The target is a GNAT family N-acetyltransferase from Bacillota.

Target sequence: MTELKLKDIIEEDSYNSYEFEIYADGEKVGAANVMAENEDDDHAYVERIDINSGQQNRGYGTDALRQLSDKWYGIEIAPDNPDAQRLYARLGEESSWEDACYIDQGYGVYRI

Starting nanobody (VHH), numbered sequentially along the chain: QVQLQESGGGLVQAGGSLRLSCAASGTTRRILIMGWYRQAPGKEREFVATISSIGSTLYADSVKGRFTISRDNAKNTVYLQMNSLKPEDTAVYYCAVLVFSRRSQRYWGQGTQVTVSS

Structure prediction before any mutation:
């Protein structure tokens, strides 16, 4: 189980960038950067999610993504490797969002 | 409306190289993902490569190691460097972008022909 701690909000003209730190058992295990128009928006794009080297493959990224999806009622994310692509495809299939599991003609973008 | 202009296609001998470009205009919103797709006669359109606004890339297995995608965020332009071209790479190549919005919007170019002769 992870805890997300919002550390910064960077305001832009057409969206905000939300910077989170990811904790497990009180230890920082990663970070995420999320784009949304505001905190009350009903979708967001995860621009970056990183789990610290040596702490990967423990479900921390998955747990963090689920919490982010719950917060914004769905998120969009693009994988940068095959393991990430398989994970995001599975999470999209498990989601209850109306248009979950979104592979738009090979964009490599998933909604989870 | 977002407009996409592809360029750089043409005829090339097998083993040769081409560089495709695609410039996006008509929006001030952030372009999240830029990418390339291709469609050969009688086949479905297939994914080639994508690049995110922070530089993360994804490639189809059939082009990995031969093609390189890059982007210039200041120009809203994406590039595809295609090396070691094979006749099987012959297709119309389409640029596509995903623009950030409440329901992120997808836009496609009109395509540029790449023909690789043996």
């Amino acid at each position: 189980m992870t805890e997300l701690k919002l550390k910064d909000i960077i305001e832009e003209d057409s969206y905000n960038s939300y910077e989170f730190e990811i904790y497990a058992d009180g230890e920082k295990v990663g970070a995420a950067n999320v784009m949304a128009e505001n905190e009350d928006d009903d979708h967001a794009y995860v621009e970056r999610i990183d789990i610290n080297s040596g702490q990967q493959n423990r479900g921390y990224g998955t747990d963090a993504l689920r919490q982010l999806s719950d917060k914004w009622y769905g998120i969009e994310i693009a994988p940068d490797n095959p393991d990430a692509q398989r994970l995001y495809a599975r999470l999209g299939e498990e989601s209850s969002w109306e248009d979950a599991c979104y592979i738009d003609q090979g964009y490599g973008v998933y909604r989870i | 409306q977002v407009q996409l202009q592809e360029s750089g296609g043409g005829l090339v001998q097998a083993g040769g190289s081409l560089r495709l470009s695609c410039a996006a205009s008509g929006t001030t919103r952030r372009i999240l993902i830029m990418g390339w797709y291709r469609q050969a006669p009688g086949k479905e359109r297939e994914f080639v490569a994508t690049i995110s606004s922070i530089g993360s890339t994804l490639y189809a297995d059939s082009v990995k190691g031969r093609f390189t995608i890059s982007r210039d965020n200041a120009k809203n332009t994406v590039y595809l460097q295609m090396n070691s071209l094979k006749p099987e790479d012959t297709a119309v190549y389409y640029c596509a972008v995903l623009v950030f919005s409440r329901r992120s919007q997808r836009y496609w170019g009109q395509g540029t022909q790449v023909t690789v002769s043996s």

All structures and binding outcomes here come from prediction, and none has been measured.

## Mutant 1

Ala96Lys/Arg106Tyr, both in the nanobody's CDR3, leaves predicted binding essentially unchanged. Neither the mutant nor the starting design can be placed reliably on the target, so there are no contacts to interpret. The starting design remains the template.

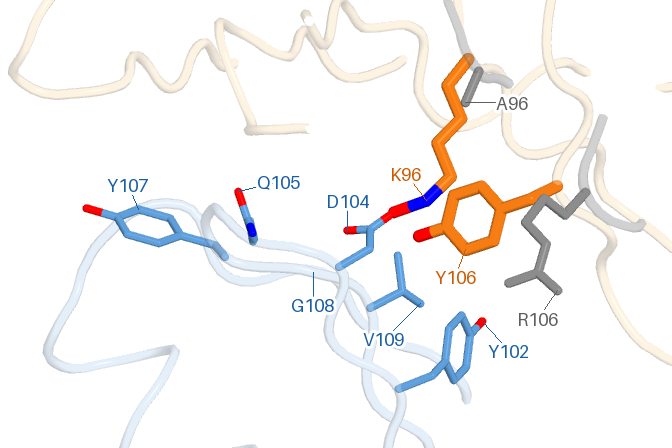
Arg106Tyr and Ala96Lys near target Tyr102, Gln105 and Tyr107, with old side chains gray, new ones orange and target residues blue. Here and below, any dashes link polar atoms that lie close in one sampled model; the text counts only contacts that most of the models share.

## Mutant 2

Arg30Lys/Leu98Val is predicted to stabilize the complex. A defined binding mode now emerges. In CDR1, Lys30 forms a salt bridge with target Glu47, hydrogen-bonds to Tyr15 and lies against Tyr15 and Met35. In CDR3, Val98 meets target Val109. Lysine plausibly suits its site by offering a hydrocarbon stem and a charged tip, though either substitution could drive the gain. This becomes the template.

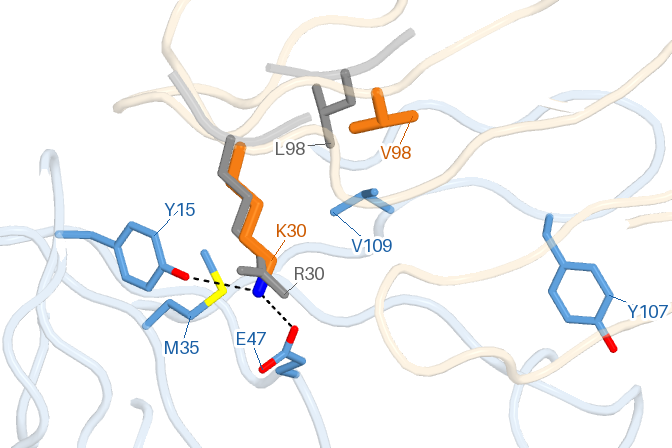
Arg30Lys and Leu98Val with target Tyr15, Met35, Glu47 and Val109.

## Mutant 3

The calculation disfavors Thr50Tyr/Ser53Tyr, in CDR2. In the template, Thr50 grazes target Tyr107 and Ser53 hydrogen-bonds to target Glu47. With tyrosines, the nanobody has no dependable placement, perhaps because the rings need more room than these sites offer. The template stands.

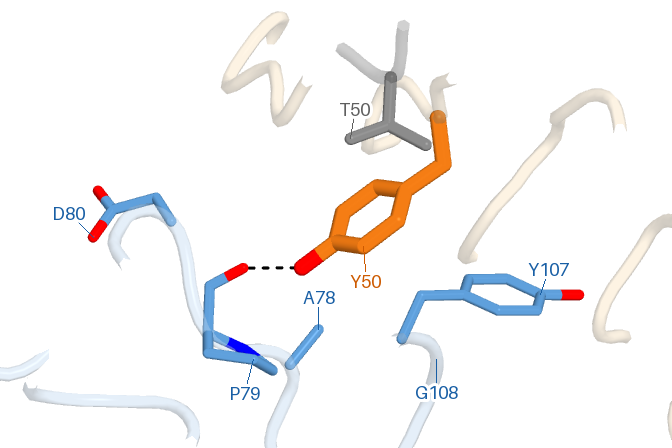
Thr50Tyr near target Ala78, Pro79, Asp80 and Tyr107.

## Mutant 4

Ser56Gly/Ser101Gly is predicted to bind more tightly. The contacts do not explain why. CDR2 position 56 still brushes target Asp80, and CDR3 position 101 keeps its backbone hydrogen bond to target His43. Meanwhile, nanobody Leu58 leaves target Tyr107, and nanobody Arg102 loses a backbone bond to His43. Glycine may let the loops adopt conformations that serine resists. Both glycines enter the template.

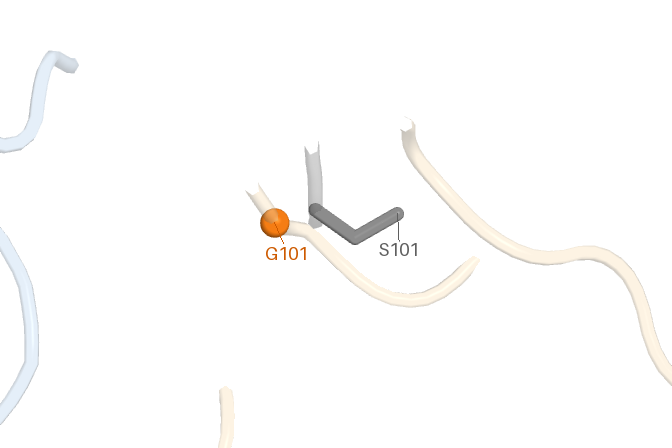
Ser101Gly, with no target residue near enough to be drawn.

## Mutant 5

Leu58Ala/Gly101Ser/Arg103Leu is computed to be unfavorable, and its position on the target is uncertain. Alanine removes most of the CDR2 side chain that rested against target Asn81 and Pro82, a plausible cost. However, the mutant also reverses a recent glycine substitution and removes a CDR3 charge near target Asp99, so the cause is unresolved. None is retained.

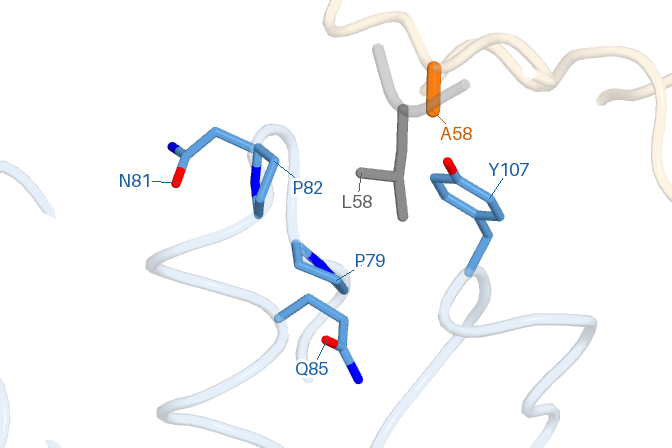
Leu58Ala beside target Pro79, Asn81, Pro82 and Tyr107.

## Mutant 6

Ile33Val/Ser52Thr is favored by the calculation. In CDR1, Ile33 sat against target Ala78 and Val109, whereas the shorter valine only skims them and their neighbors. In CDR2, position 52 trades a light touch on target Tyr45 for one on Ala78. Elsewhere, nanobody Val98 gains packing against target Val109, and the backbone of nanobody Ser104 bonds to target Glu76, suggesting that CDR3 settles more closely. This is the new template.

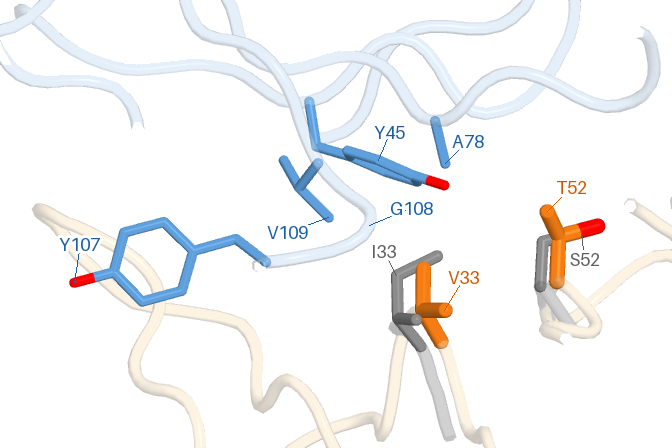
Ile33Val and Ser52Thr with target Tyr45, Ala78 and Val109.

## Mutant 7

Thr52Val/Thr57Asn/Arg102His is predicted to destabilize the complex. The CDR2 positions, 52 and 57, remain peripheral. In CDR3, His102 preserves the template's backbone bond to target His43 but lacks arginine's salt bridges to target Asp41 and Asp42. A shorter, mostly neutral histidine is probably a poor partner for that acidic loop. Nanobody Ser104 also loses its backbone bond to target Glu76. The template is kept.

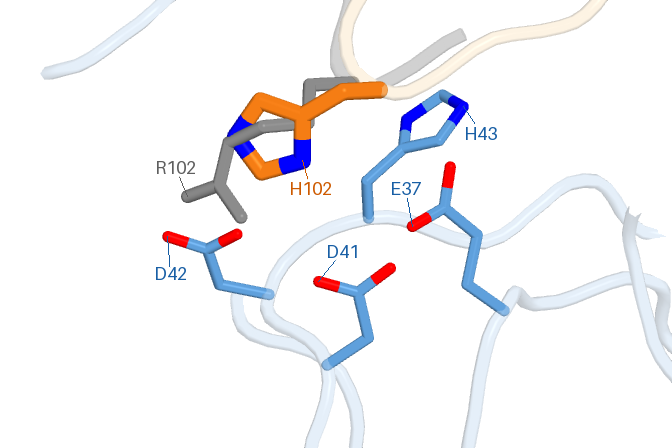
Arg102His facing target Asp41, Asp42 and His43.

## Mutant 8

Thr52Tyr/Ile54Asp, in CDR2, is predicted to bind much more weakly. No reliable arrangement survives. Ile54 lay along target Glu47 and Arg48, and aspartate would replace that nonpolar surface with a negative charge near the glutamate. Tyrosine may also crowd target Ala78, which Thr52 only grazed. Both are dropped.

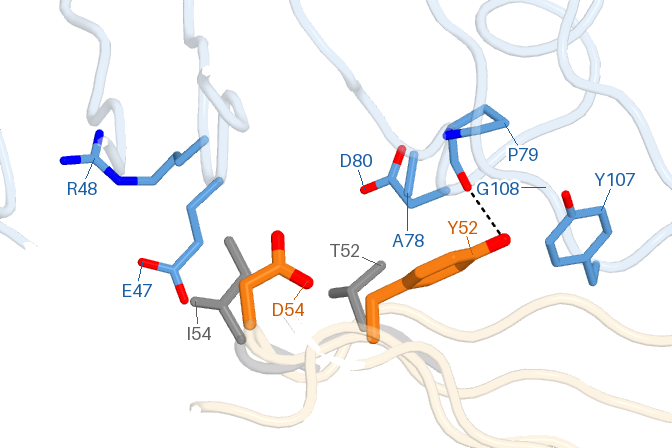
Thr52Tyr and Ile54Asp near target Glu47, Arg48, Ala78 and Asp80.

## Mutant 9

Leu32Ile/Ser53Pro is disfavored by the calculation. In CDR1, isoleucine keeps leucine's contacts with target Met35 and Tyr45. Pro53 leans on Tyr45 but cannot donate serine's hydrogen bond to target Glu47. That loss is the likelier cost, despite new packing between nanobody Phe100 and target Ala44. The template is unchanged.

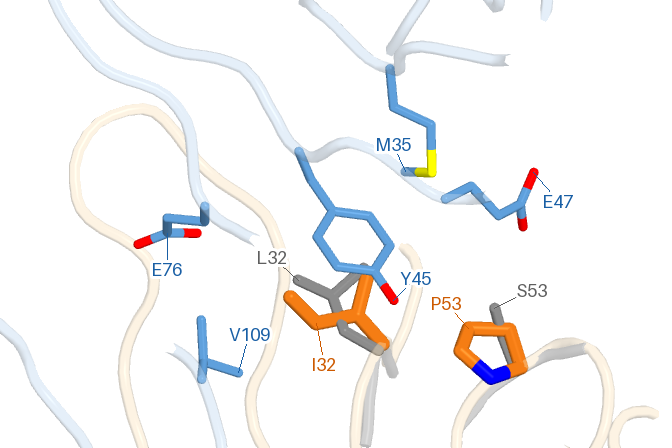
Leu32Ile and Ser53Pro with target Met35, Tyr45 and Glu47.

## Mutant 10

For Leu32Phe/Arg106Lys, the prediction is weaker binding. Phe32 retains target Tyr45 but loses Met35, suggesting that a flat ring fits here less well than a branched aliphatic chain. Lys106 rests on target Tyr107 as arginine did. Framework Tyr37 gains contact with Tyr107, while nanobody Ser104 loses its backbone bond to target Glu76. Neither substitution is kept.

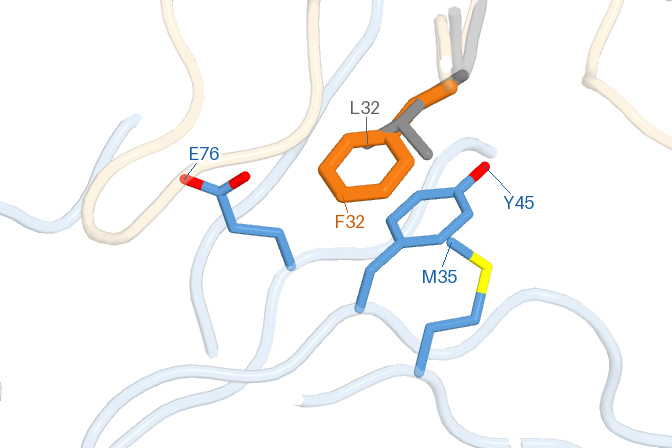
Leu32Phe beside target Met35, Tyr45 and Glu76.

## Mutant 11

Ile54Arg/Thr57Ser is computed to be unfavorable. Arg54 still lies along target Glu47 and Arg48, but brings its positive charge close to Arg48, where repulsion is likely. Ser57, like threonine, only skims target Asp80 and Asn81. With opposite charges adjacent on the target, a neutral side chain at 54 seems the safer fit. The template stays.

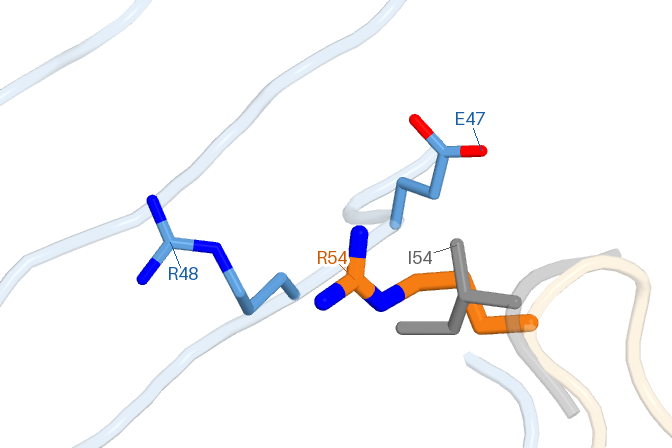
Ile54Arg against target Glu47 and Arg48.

## Mutant 12

Arg102Lys/Arg103Leu makes little difference to the complex's predicted stability. Lys102 keeps the backbone bond to target His43 without the salt bridges to Asp41 and Asp42. Leu103 gives up a salt bridge to target Asp99 but also removes a positive charge near target Arg111. These effects may offset each other, or the salt bridges may contribute little, which cautions against blaming them alone for mutant 7. The template keeps both arginines.

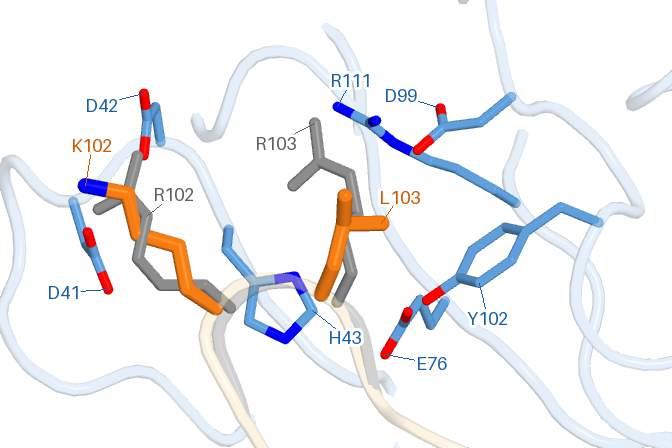
Arg102Lys and Arg103Leu with target Asp41, Asp42, His43, Asp99 and Arg111.

## Mutant 13

Thr52Glu/Phe100Tyr/Ser104Ala is predicted to destabilize the complex severely. Glu52 presses against target Asp80, bringing like charges together. In CDR3, Tyr100 keeps phenylalanine's contacts with target Tyr15, Met35 and Tyr45 but loses His43, and Ala104 holds target Glu76 through its backbone alone. The disruption spreads, as nanobody Lys30, Leu32 and Ser53 lose contacts with target Tyr15, Met35 and Glu47, respectively. All are discarded.

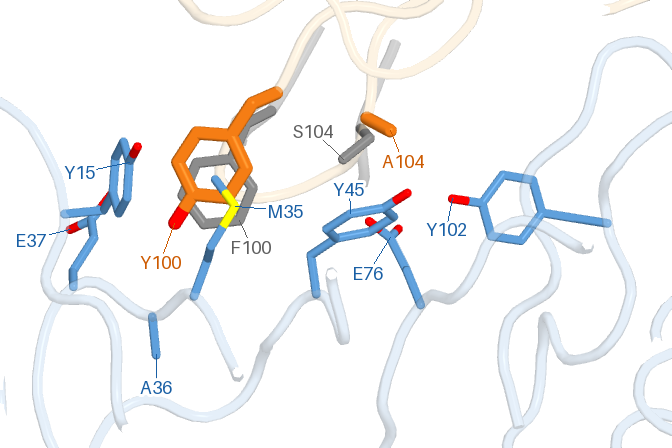
Phe100Tyr and Ser104Ala with target Tyr15, Met35, Tyr45 and Glu76.

## Mutant 14

The calculation strongly disfavors Leu58Met/Phe100Asp, and cannot place it with confidence. Phe100 covered target Tyr15, Met35, His43 and Tyr45, a largely aromatic and nonpolar patch that a small, charged aspartate would suit poorly. This probably outweighs the milder exchange of leucine for methionine beside target Asn81 and Pro82. The template is retained.

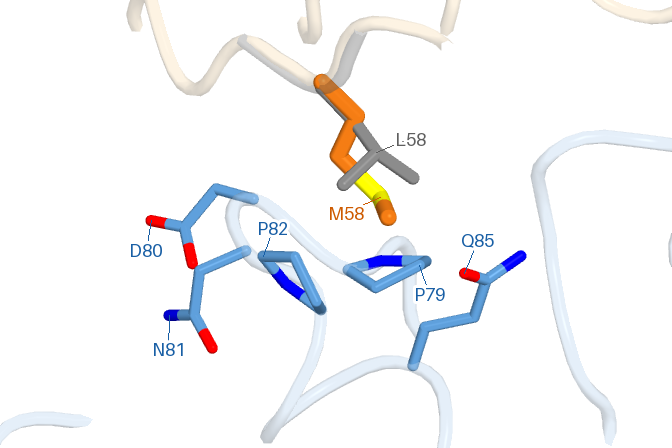
Leu58Met laid onto the earlier design's pose, near target Asn81 and Pro82.

## Mutant 15

Lys30Leu/Ser104Glu is predicted to bind more weakly. Leu30 preserves the packing against target Tyr15 and Met35 but cannot form the salt bridge to Glu47. Glu104 loses serine's hydrogen bonds to target Glu76 and finds no lasting partner. Either loss of polar pairing could matter. The template carries on unchanged.

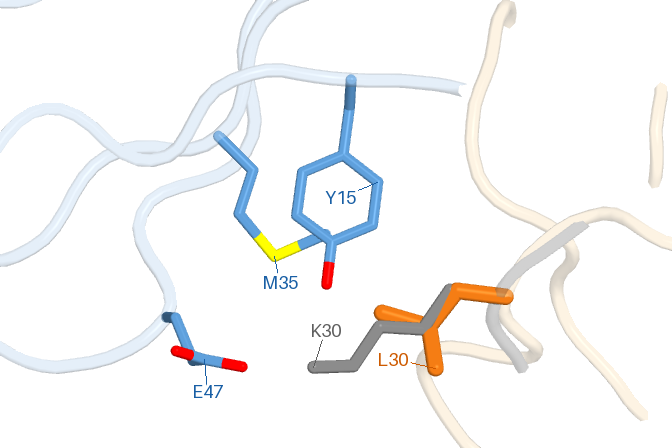
Lys30Leu with target Tyr15, Met35 and Glu47.

## Mutant 16

Thr57Arg/Leu58Gln is computed to be unfavorable. Arg57 merely brushes target Asp80, forming no salt bridge. Gln58 hydrogen-bonds to the backbone of target Pro79 and spreads over neighboring residues, but gives up leucine's contact with Pro82. The new contacts may not repay the cost of taking a polar amide out of water. Neither substitution goes forward.

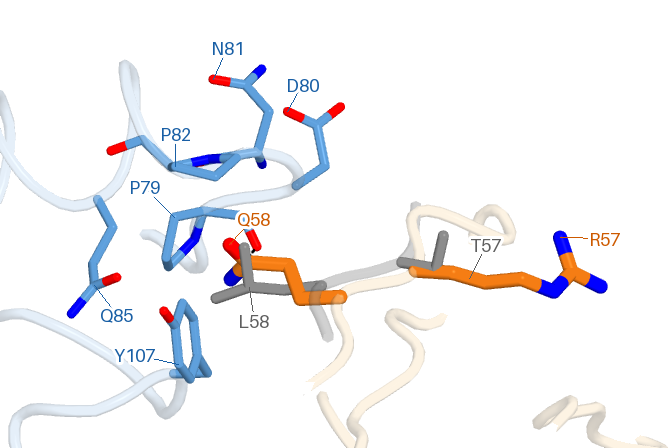
Leu58Gln and Thr57Arg near target Pro79, Asp80, Asn81 and Pro82.

## Mutant 17

Leu32Ile/Ser104Asp/Gln105Lys is predicted to stabilize the complex. Ile32 keeps target Met35 and Tyr45. Asp104 gives up serine's bonds to target Glu76, but Lys105 forms a salt bridge with it, where glutamine had no persistent contact. Nanobody Val98 and Trp108 gain contacts with target Tyr107, and nanobody Arg103 no longer sits near target Arg111. Mutant 15 also had an acid at 104, without this lysine, so the new bridge is a plausible contributor, though it is not tested alone. This becomes the template.

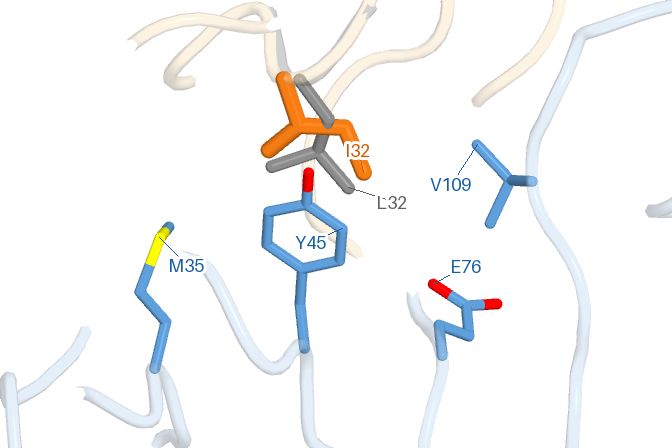
Leu32Ile with target Met35, Tyr45 and Glu76.

## Mutant 18

Ile32Arg/Val33Trp/Phe100Met is predicted to bind far more weakly. The nanobody loses its defined placement. Arginine would bring charge against target Met35 and Tyr45, tryptophan would add bulk where valine meets target Val109, and methionine removes the ring that covered the aromatic patch. Any of these could be responsible, and the template stands.

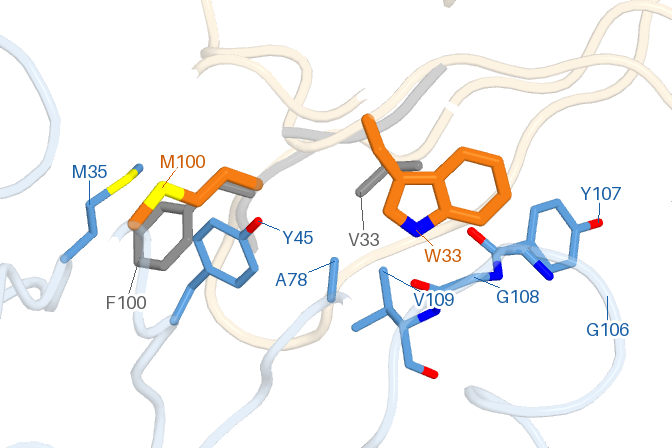
Phe100Met and Val33Trp laid onto the earlier design's pose, near target Met35, Tyr45 and Val109.

## What the predictions favor

The best design is mutant 17. It is computed to be far more favorable than the starting nanobody, and its interface is modelled with moderate confidence.

Final sequence: QVQLQESGGGLVQAGGSLRLSCAASGTTRKIIVMGWYRQAPGKEREFVATITSIGGTLYADSVKGRFTISRDNAKNTVYLQMNSLKPEDTAVYYCAVVVFGRRDKRYWGQGTQVTVSS

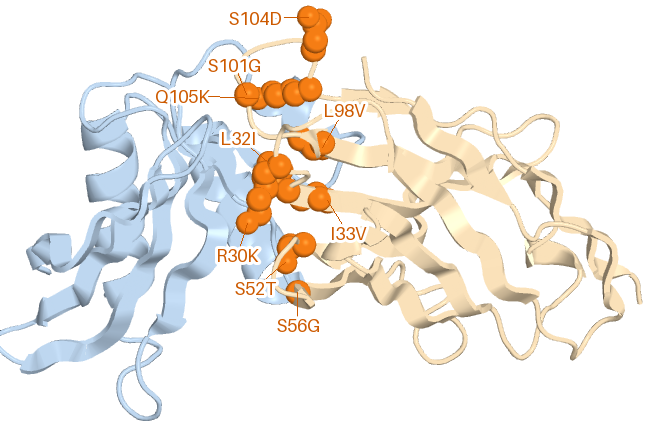
The final complex, with the target pale blue, the nanobody pale orange and side chains that differ from the start as orange spheres.

The predictions favor nonpolar cover for the target's Tyr15, Met35 and Tyr45 patch, supplied by nanobody Phe100 and a branched aliphatic residue at 32. Compact valines at 33 and 98 suit target Val109, while Ile54 lies along target Glu47 and Arg48, and Leu58 against Asn81 and Pro82. Target Tyr107 is held by nanobody Ala96, Val98 and Arg106, with hydrogen bonds from framework Tyr37 and Trp108.

Around these contacts, the favored designs answer the target's acids: Lys30 and Ser53 engage Glu47, and Lys105 pairs with Glu76. Arg102 reaches target Asp41 and Asp42, though it appears more replaceable. Glycines at 56 and 101 are favored as a pair.

Since every mutant combines substitutions, the cautions are inferences. They are to avoid bulky residues at nanobody positions 33, 50, 52 and 53, an acid at 52, charge at 32 or 54, and replacement of Leu58 or Phe100.